The target is bacterial 50S ribosomal protein L17, a component of the large ribosomal subunit. The site is a mainly helical surface, interrupted by a loop, where hydrophobic side chains lie among charged ones. The binder is a nanobody, numbered sequentially along its chain. All structures and binding outcomes here are computed, not measured.

Target: MRHQKKRRIMLPKGRREALIRGLAQSLVLHEQIKTTEARAKVLKGFVDKLINHAKKEDKVSAIRSVNEHLYDKNAAKKLIEVIATRYTDKTSGYTKTIKAGCRAGDSAPMVIVKLT

Starting nanobody: QVQLVESGGGSVQPGGSLRLSCVVSGYTDGLFEYGWFRQVPGKGLEWVSGIFSFLDITYYADSVKGRFTISQDNAKNTVYLQMNSLKPEDTAMYYCAAKGYGRGRGDEYDYWGKGTQVTVSS

Backbone model:
């Protein structure tokens, strides 16, 4: 019997951090991604923090803060030059989640995460 | 590994000019920031100038603003520091440094060259 419960992230801390960073970079580059609901909750908080780093008034500090958390120069550049300028009037809620059914195999709830 | 090699130092009279070069080798795609630092013997390191490699954004210490220009040539993996209107206070060992993605904290740099001496005297 397949379980319908949401699956927890069961990776070691270092691997969990690498996974979330990879998802965040994909979200920045493509502006939407499909992932599990569990991952999306963690991703949304991380992306909110990342965009707020990119929005800092001190440009040197903003660039350094973003680049401490990312590995892809194209994602980092887009975040700083394009995405950070979109959200002048808010400090959170930069993503939205759309239900996307369940993953085959383990029936994990899936969502599409989009930049707003 | 990343290696940085500085050159172009020397002796000049006050008001003179020098151009320092920093040749960067190894895995350069993982680097996002280059900087120049200087040190007078017996004193701490002083940050001089920085450049964000893929954003082409430059910034300077107040003590050198308007006199020094940092630039880069990505095809040659080289960072430059053009130093004009040199003063005796600019006498120091000058170091090139680099900072990589996902490494370090704040203003800490990950890779350092051996330095090149600049002496400004009559």
């Amino acid at each position: 019997m397949r379980h319908q419960k949401k699956r927890r992230i069961m990776l070691p801390k270092g691997r969990r951090e690498a996974l979330i960073r990879g998802l965040a970079q994909s979200l920045v580059l493509h502006e939407q991604i499909k992932t599990t609901e569990a991952r999306a909750k963690v991703l949304k908080g991380f992306v909110d923090k990342l965009i707020n780093h990119a929005k800092k008034e001190d440009k040197v500090s903003a660039i350094r803060s973003v680049n401490e958390h990312l590995y892809d120069k194209n994602a980092a550049k887009k975040l700083i030059e394009v995405i950070a300028t979109r959200y002048t009037d808010k400090t959170s809620g930069y993503t939205k989640t759309i239900k996307a059914g369940c993953r085959a195999g383990d029936s994990a709830p899936m969502v599409i995460v989009k930049l707003t | 590994q990343v290696q940085l090699v500085e050159s172009g130092g020397g002796s000049v009279q006050p008001g003179g000019s020098l151009r320092l070069s920093c040749v960067v080798s190894g895995y350069t795609d993982g680097l996002f920031e280059y900087g120049w630092f200087r040190q007078v013997p017996g004193k701490g390191l002083e940050w001089v100038s920085g450049i964000f490699s893929f954003l082409d954004i430059t910034y300077y210490a107040d003590s050198v603003k308007g006199r020094f220009t940092i630039s880069q040539d990505n095809a040659k993996n080289t960072v430059y520091l053009q130093m004009n209107s040199l003063k005796p206070e600019d006498t120091a060992m000058y170091y090139c440094a680099a900072k990589g993605y996902g490494r370090g904290r704040g203003d800490e740099y990950d890779y350092w060259g051996k330095g090149t001496q600049v002496t400004v005297s009559s």

## Design 1: D29S+F54W+I57R

Binder D29 lies in CDR1, and F54 and I57 in CDR2. Their partners are unknown because the starting nanobody, the current lead, cannot be placed reliably. After D29S+F54W+I57R, the binder is predicted to hold the target more loosely. Its position remains uncertain, so contacts offer no explanation.

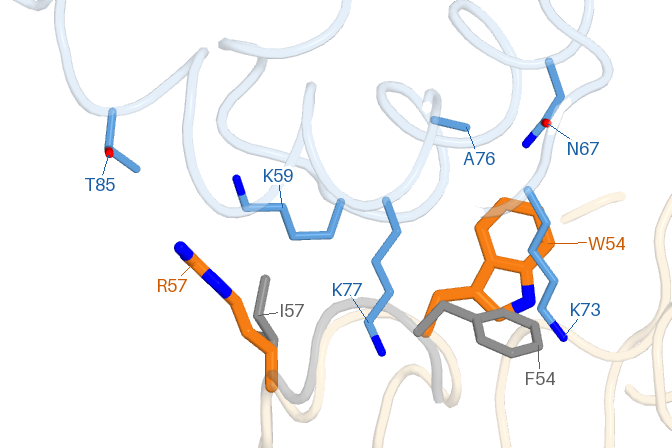
F54W and I57R near target K59, N67, K73 and K77, with the old binder overlaid on the new pose (old side chains gray, new orange, target residues blue). Each close-up shows one of several predicted models, with close polar atoms joined by dashes; the description keeps to bonds found in a majority of the models.

## Design 2: G102M

G102, in CDR3, has no side chain and no known partner. Given G102M, the variant is expected to far surpass the current lead in binding, and replaces it. A defined pose emerges: M102 rests against target R21, H69, L70 and Y71, and forms a backbone-to-backbone hydrogen bond with N67. Methionine probably supplies a hydrophobic anchor while restraining the loop.

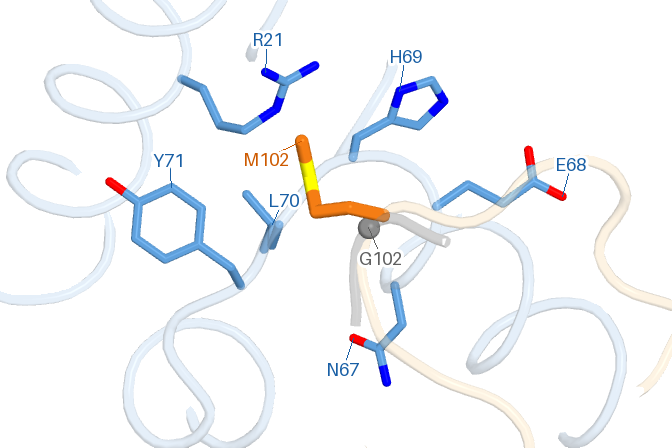
G102M beside target R21, N67, H69, L70 and Y71.

## Design 3: F32S+K99R

F32, in CDR1, lies against target I63, R64 and N67, while K99, in CDR3, has no consistent partner. Put simply, F32S+K99R makes the modelled binder stick less tightly. S32 keeps only N67, R99 approaches the like-charged R64, and binder F54 leaves I80. Lost packing or repulsion may outweigh a new salt bridge from binder D29 to K73.

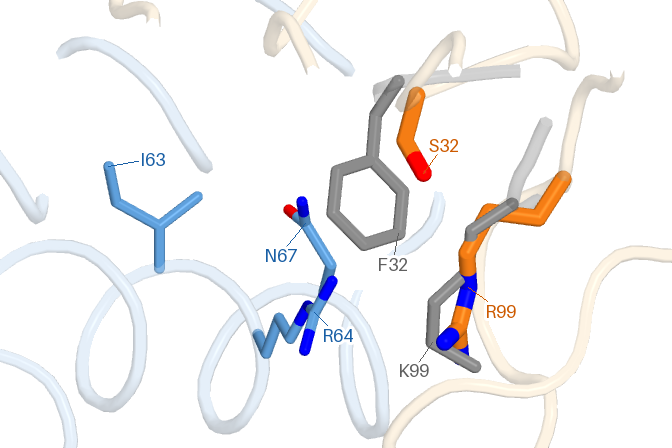
F32S and K99R near target I63, R64 and N67.

## Design 4: F32M

Here the ring touching target I63, R64 and N67 is replaced alone. The F32M variant is predicted to show much weaker binding than the current lead. The pose shifts, leaving M32 against N67 and K73; binder F54 loses I80, and Y101 loses N67 and K73. The flexible chain apparently fails to preserve the binder's orientation.

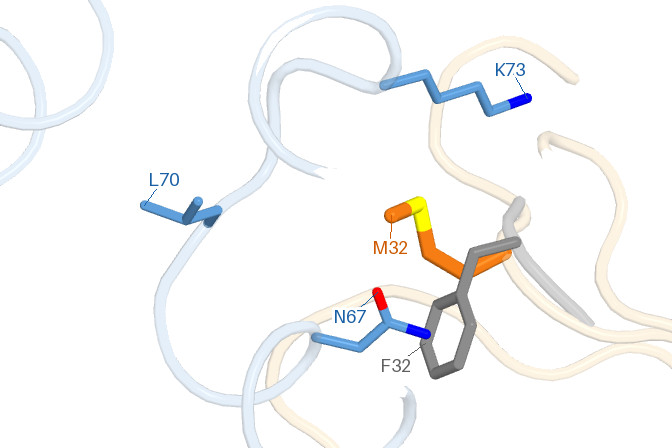
F32M near target N67, L70 and K73, with the old binder overlaid on the new pose.

## Design 5: L55I+I57W+K99R

In CDR2, L55 touches target I63, K77, I80 and E81, and I57 grazes K59 and I63; K99 lacks a steady partner. The binder with L55I+I57W+K99R is a stronger predicted hit and becomes the current lead. I55 retains all but I80, and W57 covers K59 and V60. R99 lies against R64 despite their like charges, while binder D107 gains a salt bridge to R64. These additions plausibly outweigh lost contacts from binder F54 to I80 and Y101 to L70, though no mutation can be credited alone.

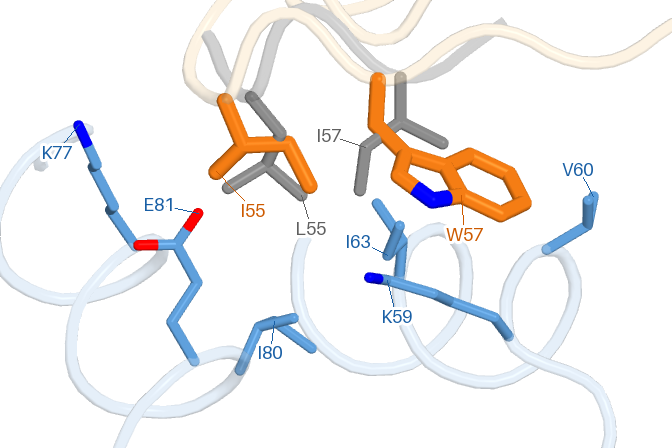
L55I and I57W near target K59, V60, I63, K77 and E81.

## Design 6: F54M

F54 now sits against target I63, A76 and K77. By prediction, F54M leaves the binder holding far less tightly. M54 touches only N67, and new contacts from binder D29 to K73 and F52 to R64 do not compensate. A flat ring probably fills the space between the helices better.

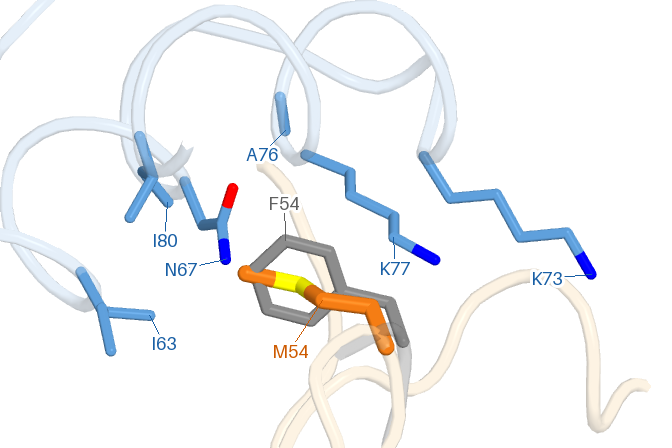
F54M near target I63, N67, A76 and K77.

## Design 7: F52D+I55Y

F52, in CDR2, contacts target V60 and I63, while I55 contacts I63, K77 and E81. After F52D+I55Y, the computed hold is far looser than the current lead's. No reliable pose remains. Aspartate would put charge against a hydrophobic patch, and tyrosine may crowd its neighbours; either could be responsible.

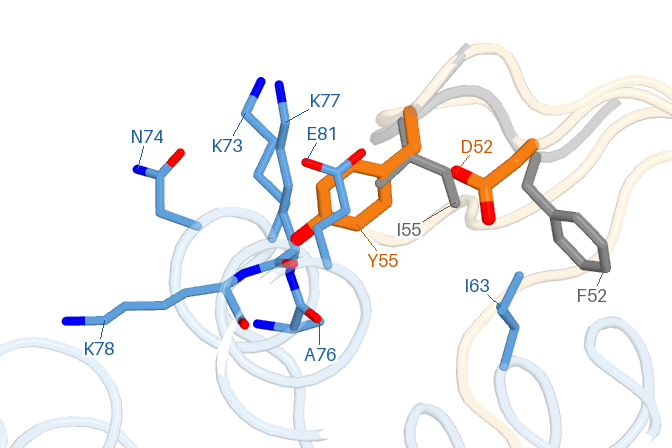
I55Y and F52D, with the variant overlaid on the earlier pose near target I63, K77 and E81.

## Design 8: F52V

This mutation shrinks the side chain covering target V60 and I63. Given F52V, binding is expected to fall far short of the current lead's. The binder again lacks a dependable placement. Since valine is also hydrophobic, the ring's reach and area probably matter.

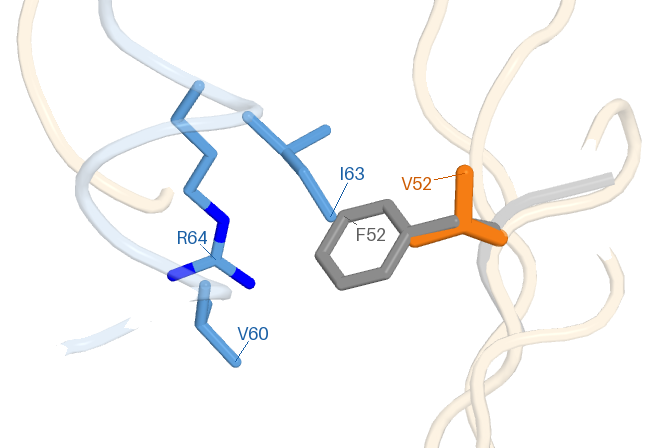
F52V near target V60, I63 and R64.

## Design 9: F54L

Leucine replaces the ring that meets target I63, A76 and K77. Put simply, F54L makes predicted binding much weaker. L54 touches K73 and K77 but misses I63 and A76, although binder F52 gains R64. As with methionine, hydrophobicity without the ring's shape seems insufficient.

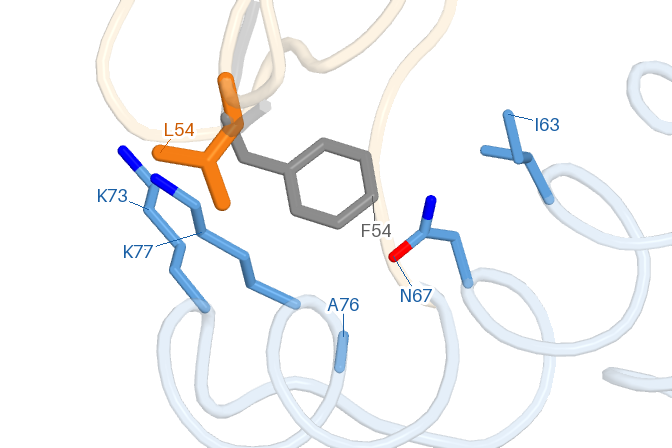
F54L near target I63, K73, A76 and K77.

## Design 10: I55D+Y101L+M102F

I55 touches target I63, K77 and E81. In CDR3, Y101 meets N67, Y71 and K73, while M102 meets R21, L70 and Y71 and bonds to N67's backbone. The I55D+Y101L+M102F variant is expected to bind far more weakly than the current lead. Its pose is unresolved. Aspartate near E81 could be repelled, but the CDR3 mutations may also contribute.

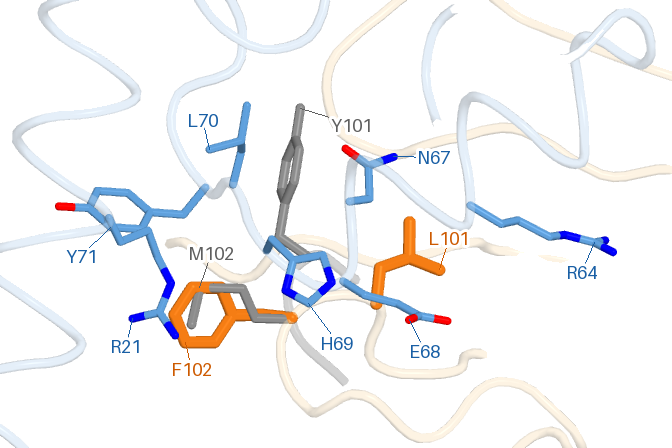
M102F and Y101L near target R21, N67, L70 and Y71.

## Design 11: F32T

F32 still contacts target I63, R64 and N67. The binder with F32T is a weaker predicted hit than the current lead. T32 keeps only N67. Binder D29 and L31 gain backbone hydrogen bonds to K73, and F52 gains R64, but W57 loses V60, R99 loses R64 and M102 loses R21. In this background, the smaller residue apparently allows an unfavorable trade.

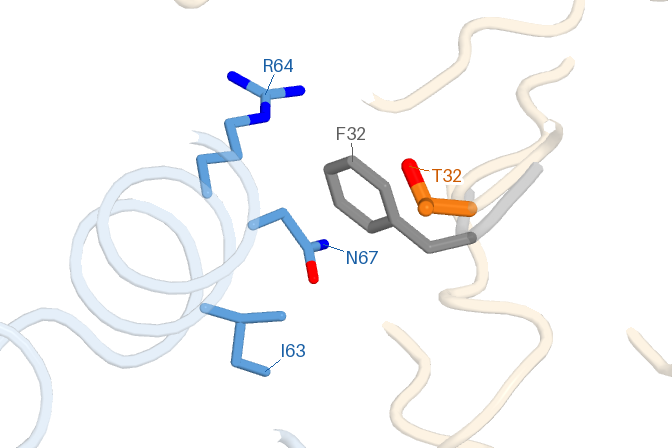
F32T near target I63, R64 and N67.

## Design 12: W57N

W57 covers target K59 and V60. In the model, W57N leaves the binder attached far less tightly. N57 only brushes those residues, and binder I55 loses K77. Tryptophan's broad face probably buries valine and the lysine's carbon chain, which short, polar asparagine cannot do.

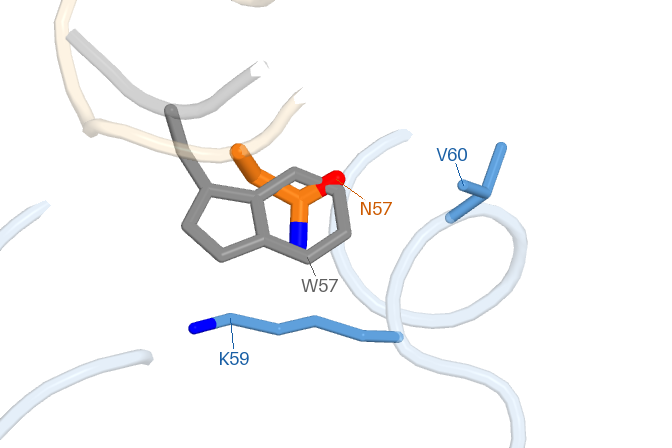
W57N beside target K59 and V60.

## Design 13: F52L+F54A+Y109F

F52 and F54 together contact target V60, I63, A76 and K77, while Y109, in CDR3, hydrogen-bonds to R64. After F52L+F54A+Y109F, the predicted hold is much looser than the current lead's. No trustworthy pose survives. Losing both CDR2 rings is a likely cause, and the hydroxyl's contribution cannot be separated.

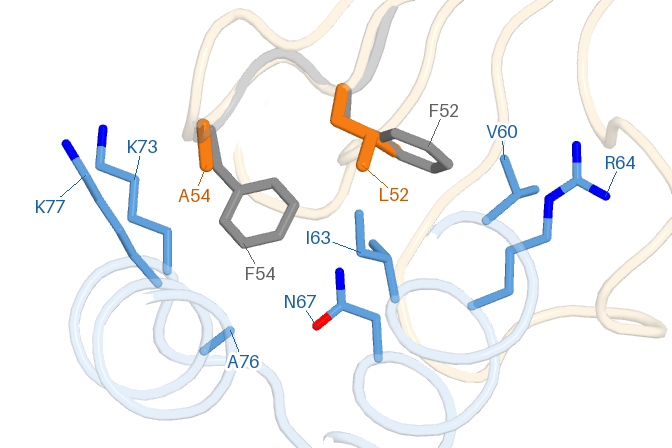
F54A and F52L, with the variant overlaid on the earlier pose near target V60, I63, A76 and K77.

## Design 14: E33S+F54R+Y59F

E33, in CDR1, forms a salt bridge with target R64. Binder Y59, in CDR2, hydrogen-bonds to R64 and touches V60, while F54 meets I63, A76 and K77. Given E33S+F54R+Y59F, binding is expected to fall well below the current lead's. Placement becomes uncertain. Removing polar partners of R64 and putting arginine near K77 could each hurt.

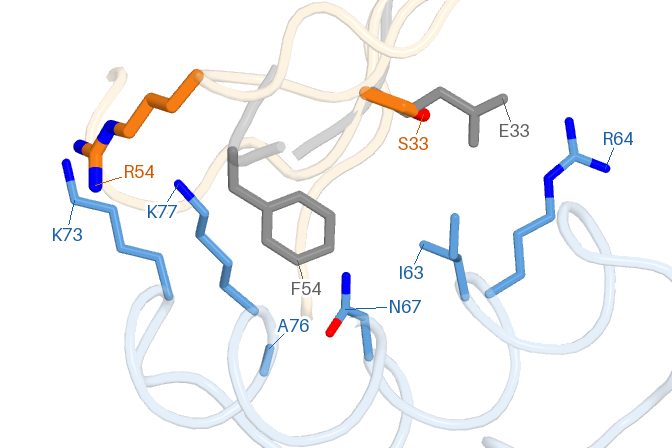
F54R and E33S, with the variant overlaid on the earlier pose near target I63, R64, A76 and K77.

## Design 15: F32S+Y101H

F32 contacts target I63, R64 and N67, and Y101 contacts N67, Y71 and K73. Put simply, F32S+Y101H makes the modelled binder stick more tightly, and it becomes the current lead. S32 hydrogen-bonds to N67, and H101 keeps tyrosine's partners while bonding to L70's backbone. Binder D29 and L31 gain backbone hydrogen bonds to K73, and F52 gains R64, whereas M102 loses R21, L70 and its N67 bond. Since F32S also appeared in a setback, its value may depend on the surrounding residues.

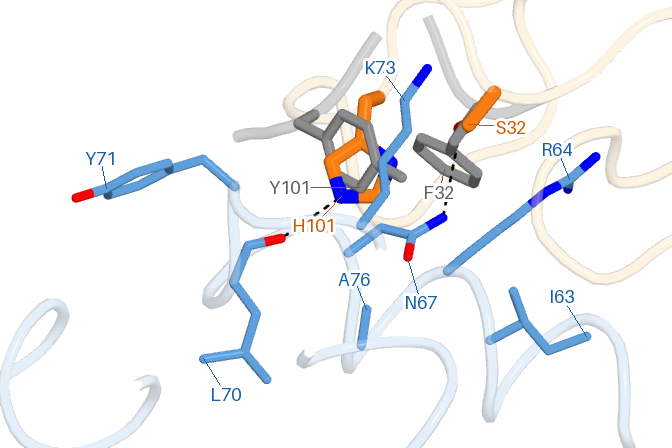
Y101H and F32S near target N67, L70, Y71 and K73.

## Design 16: I55T+H101Y

I55 touches target I63, K77 and E81; H101 touches N67, Y71 and K73 and bonds to L70's backbone. The I55T+H101Y variant is predicted to show much weaker binding than the current lead. T55 merely skims I63 and E81. Y101 contacts L70 without the bond, and the hydrogen bonds from binder D29, L31 and S32 vanish, although M102 regains R21 and its N67 bond and adds H69. Both thinner packing and the lost polar network may contribute.

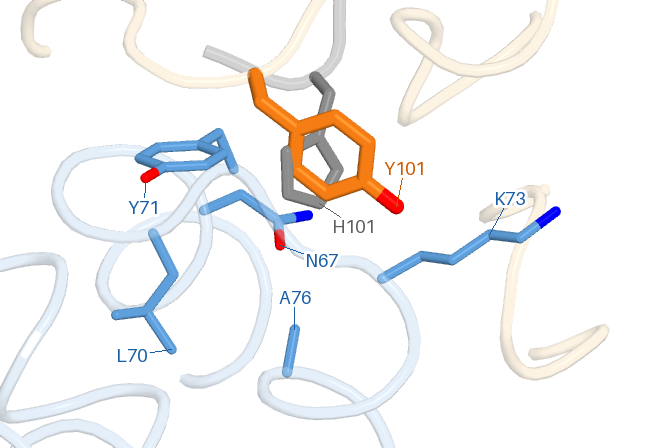
H101Y near target N67, L70, Y71 and K73.

## What the target wants

Design 15 is the best overall, carrying F32S+L55I+I57W+K99R+Y101H+G102M, with a confidently modelled interface and far stronger predicted binding than the start.

Final nanobody: QVQLVESGGGSVQPGGSLRLSCVVSGYTDGLSEYGWFRQVPGKGLEWVSGIFSFIDWTYYADSVKGRFTISQDNAKNTVYLQMNSLKPEDTAMYYCAARGHMRGRGDEYDYWGKGTQVTVSS

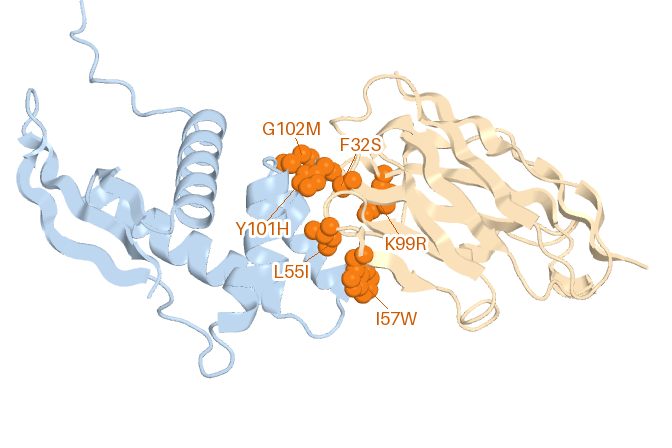
The final complex, with the target pale blue, the binder pale orange and side chains that differ from the start as orange spheres.

The predictions favor a hydrophobic CDR2: F52 over target V60 and I63, F54 between I63 and A76, K77 and I80, and W57 over K59 and V60. Isoleucine suits binder position 55, although it is never tested alone.

Target R64 is met by acidic E33 and D107 and the hydroxyl of Y59, which may make nearby R99 tolerable, while binder R105 pairs with target E68. Around target N67 to K73, the predictions favor M102 against Y71 and the small hydrogen-bonding residues S32 and H101 together.

They argue against aliphatic replacements for binder F52 or F54, a short polar residue at 57, and methionine or threonine at 32. Charged residues at 52, 54 or 55 also look unfavorable, though that evidence comes only from combined mutations.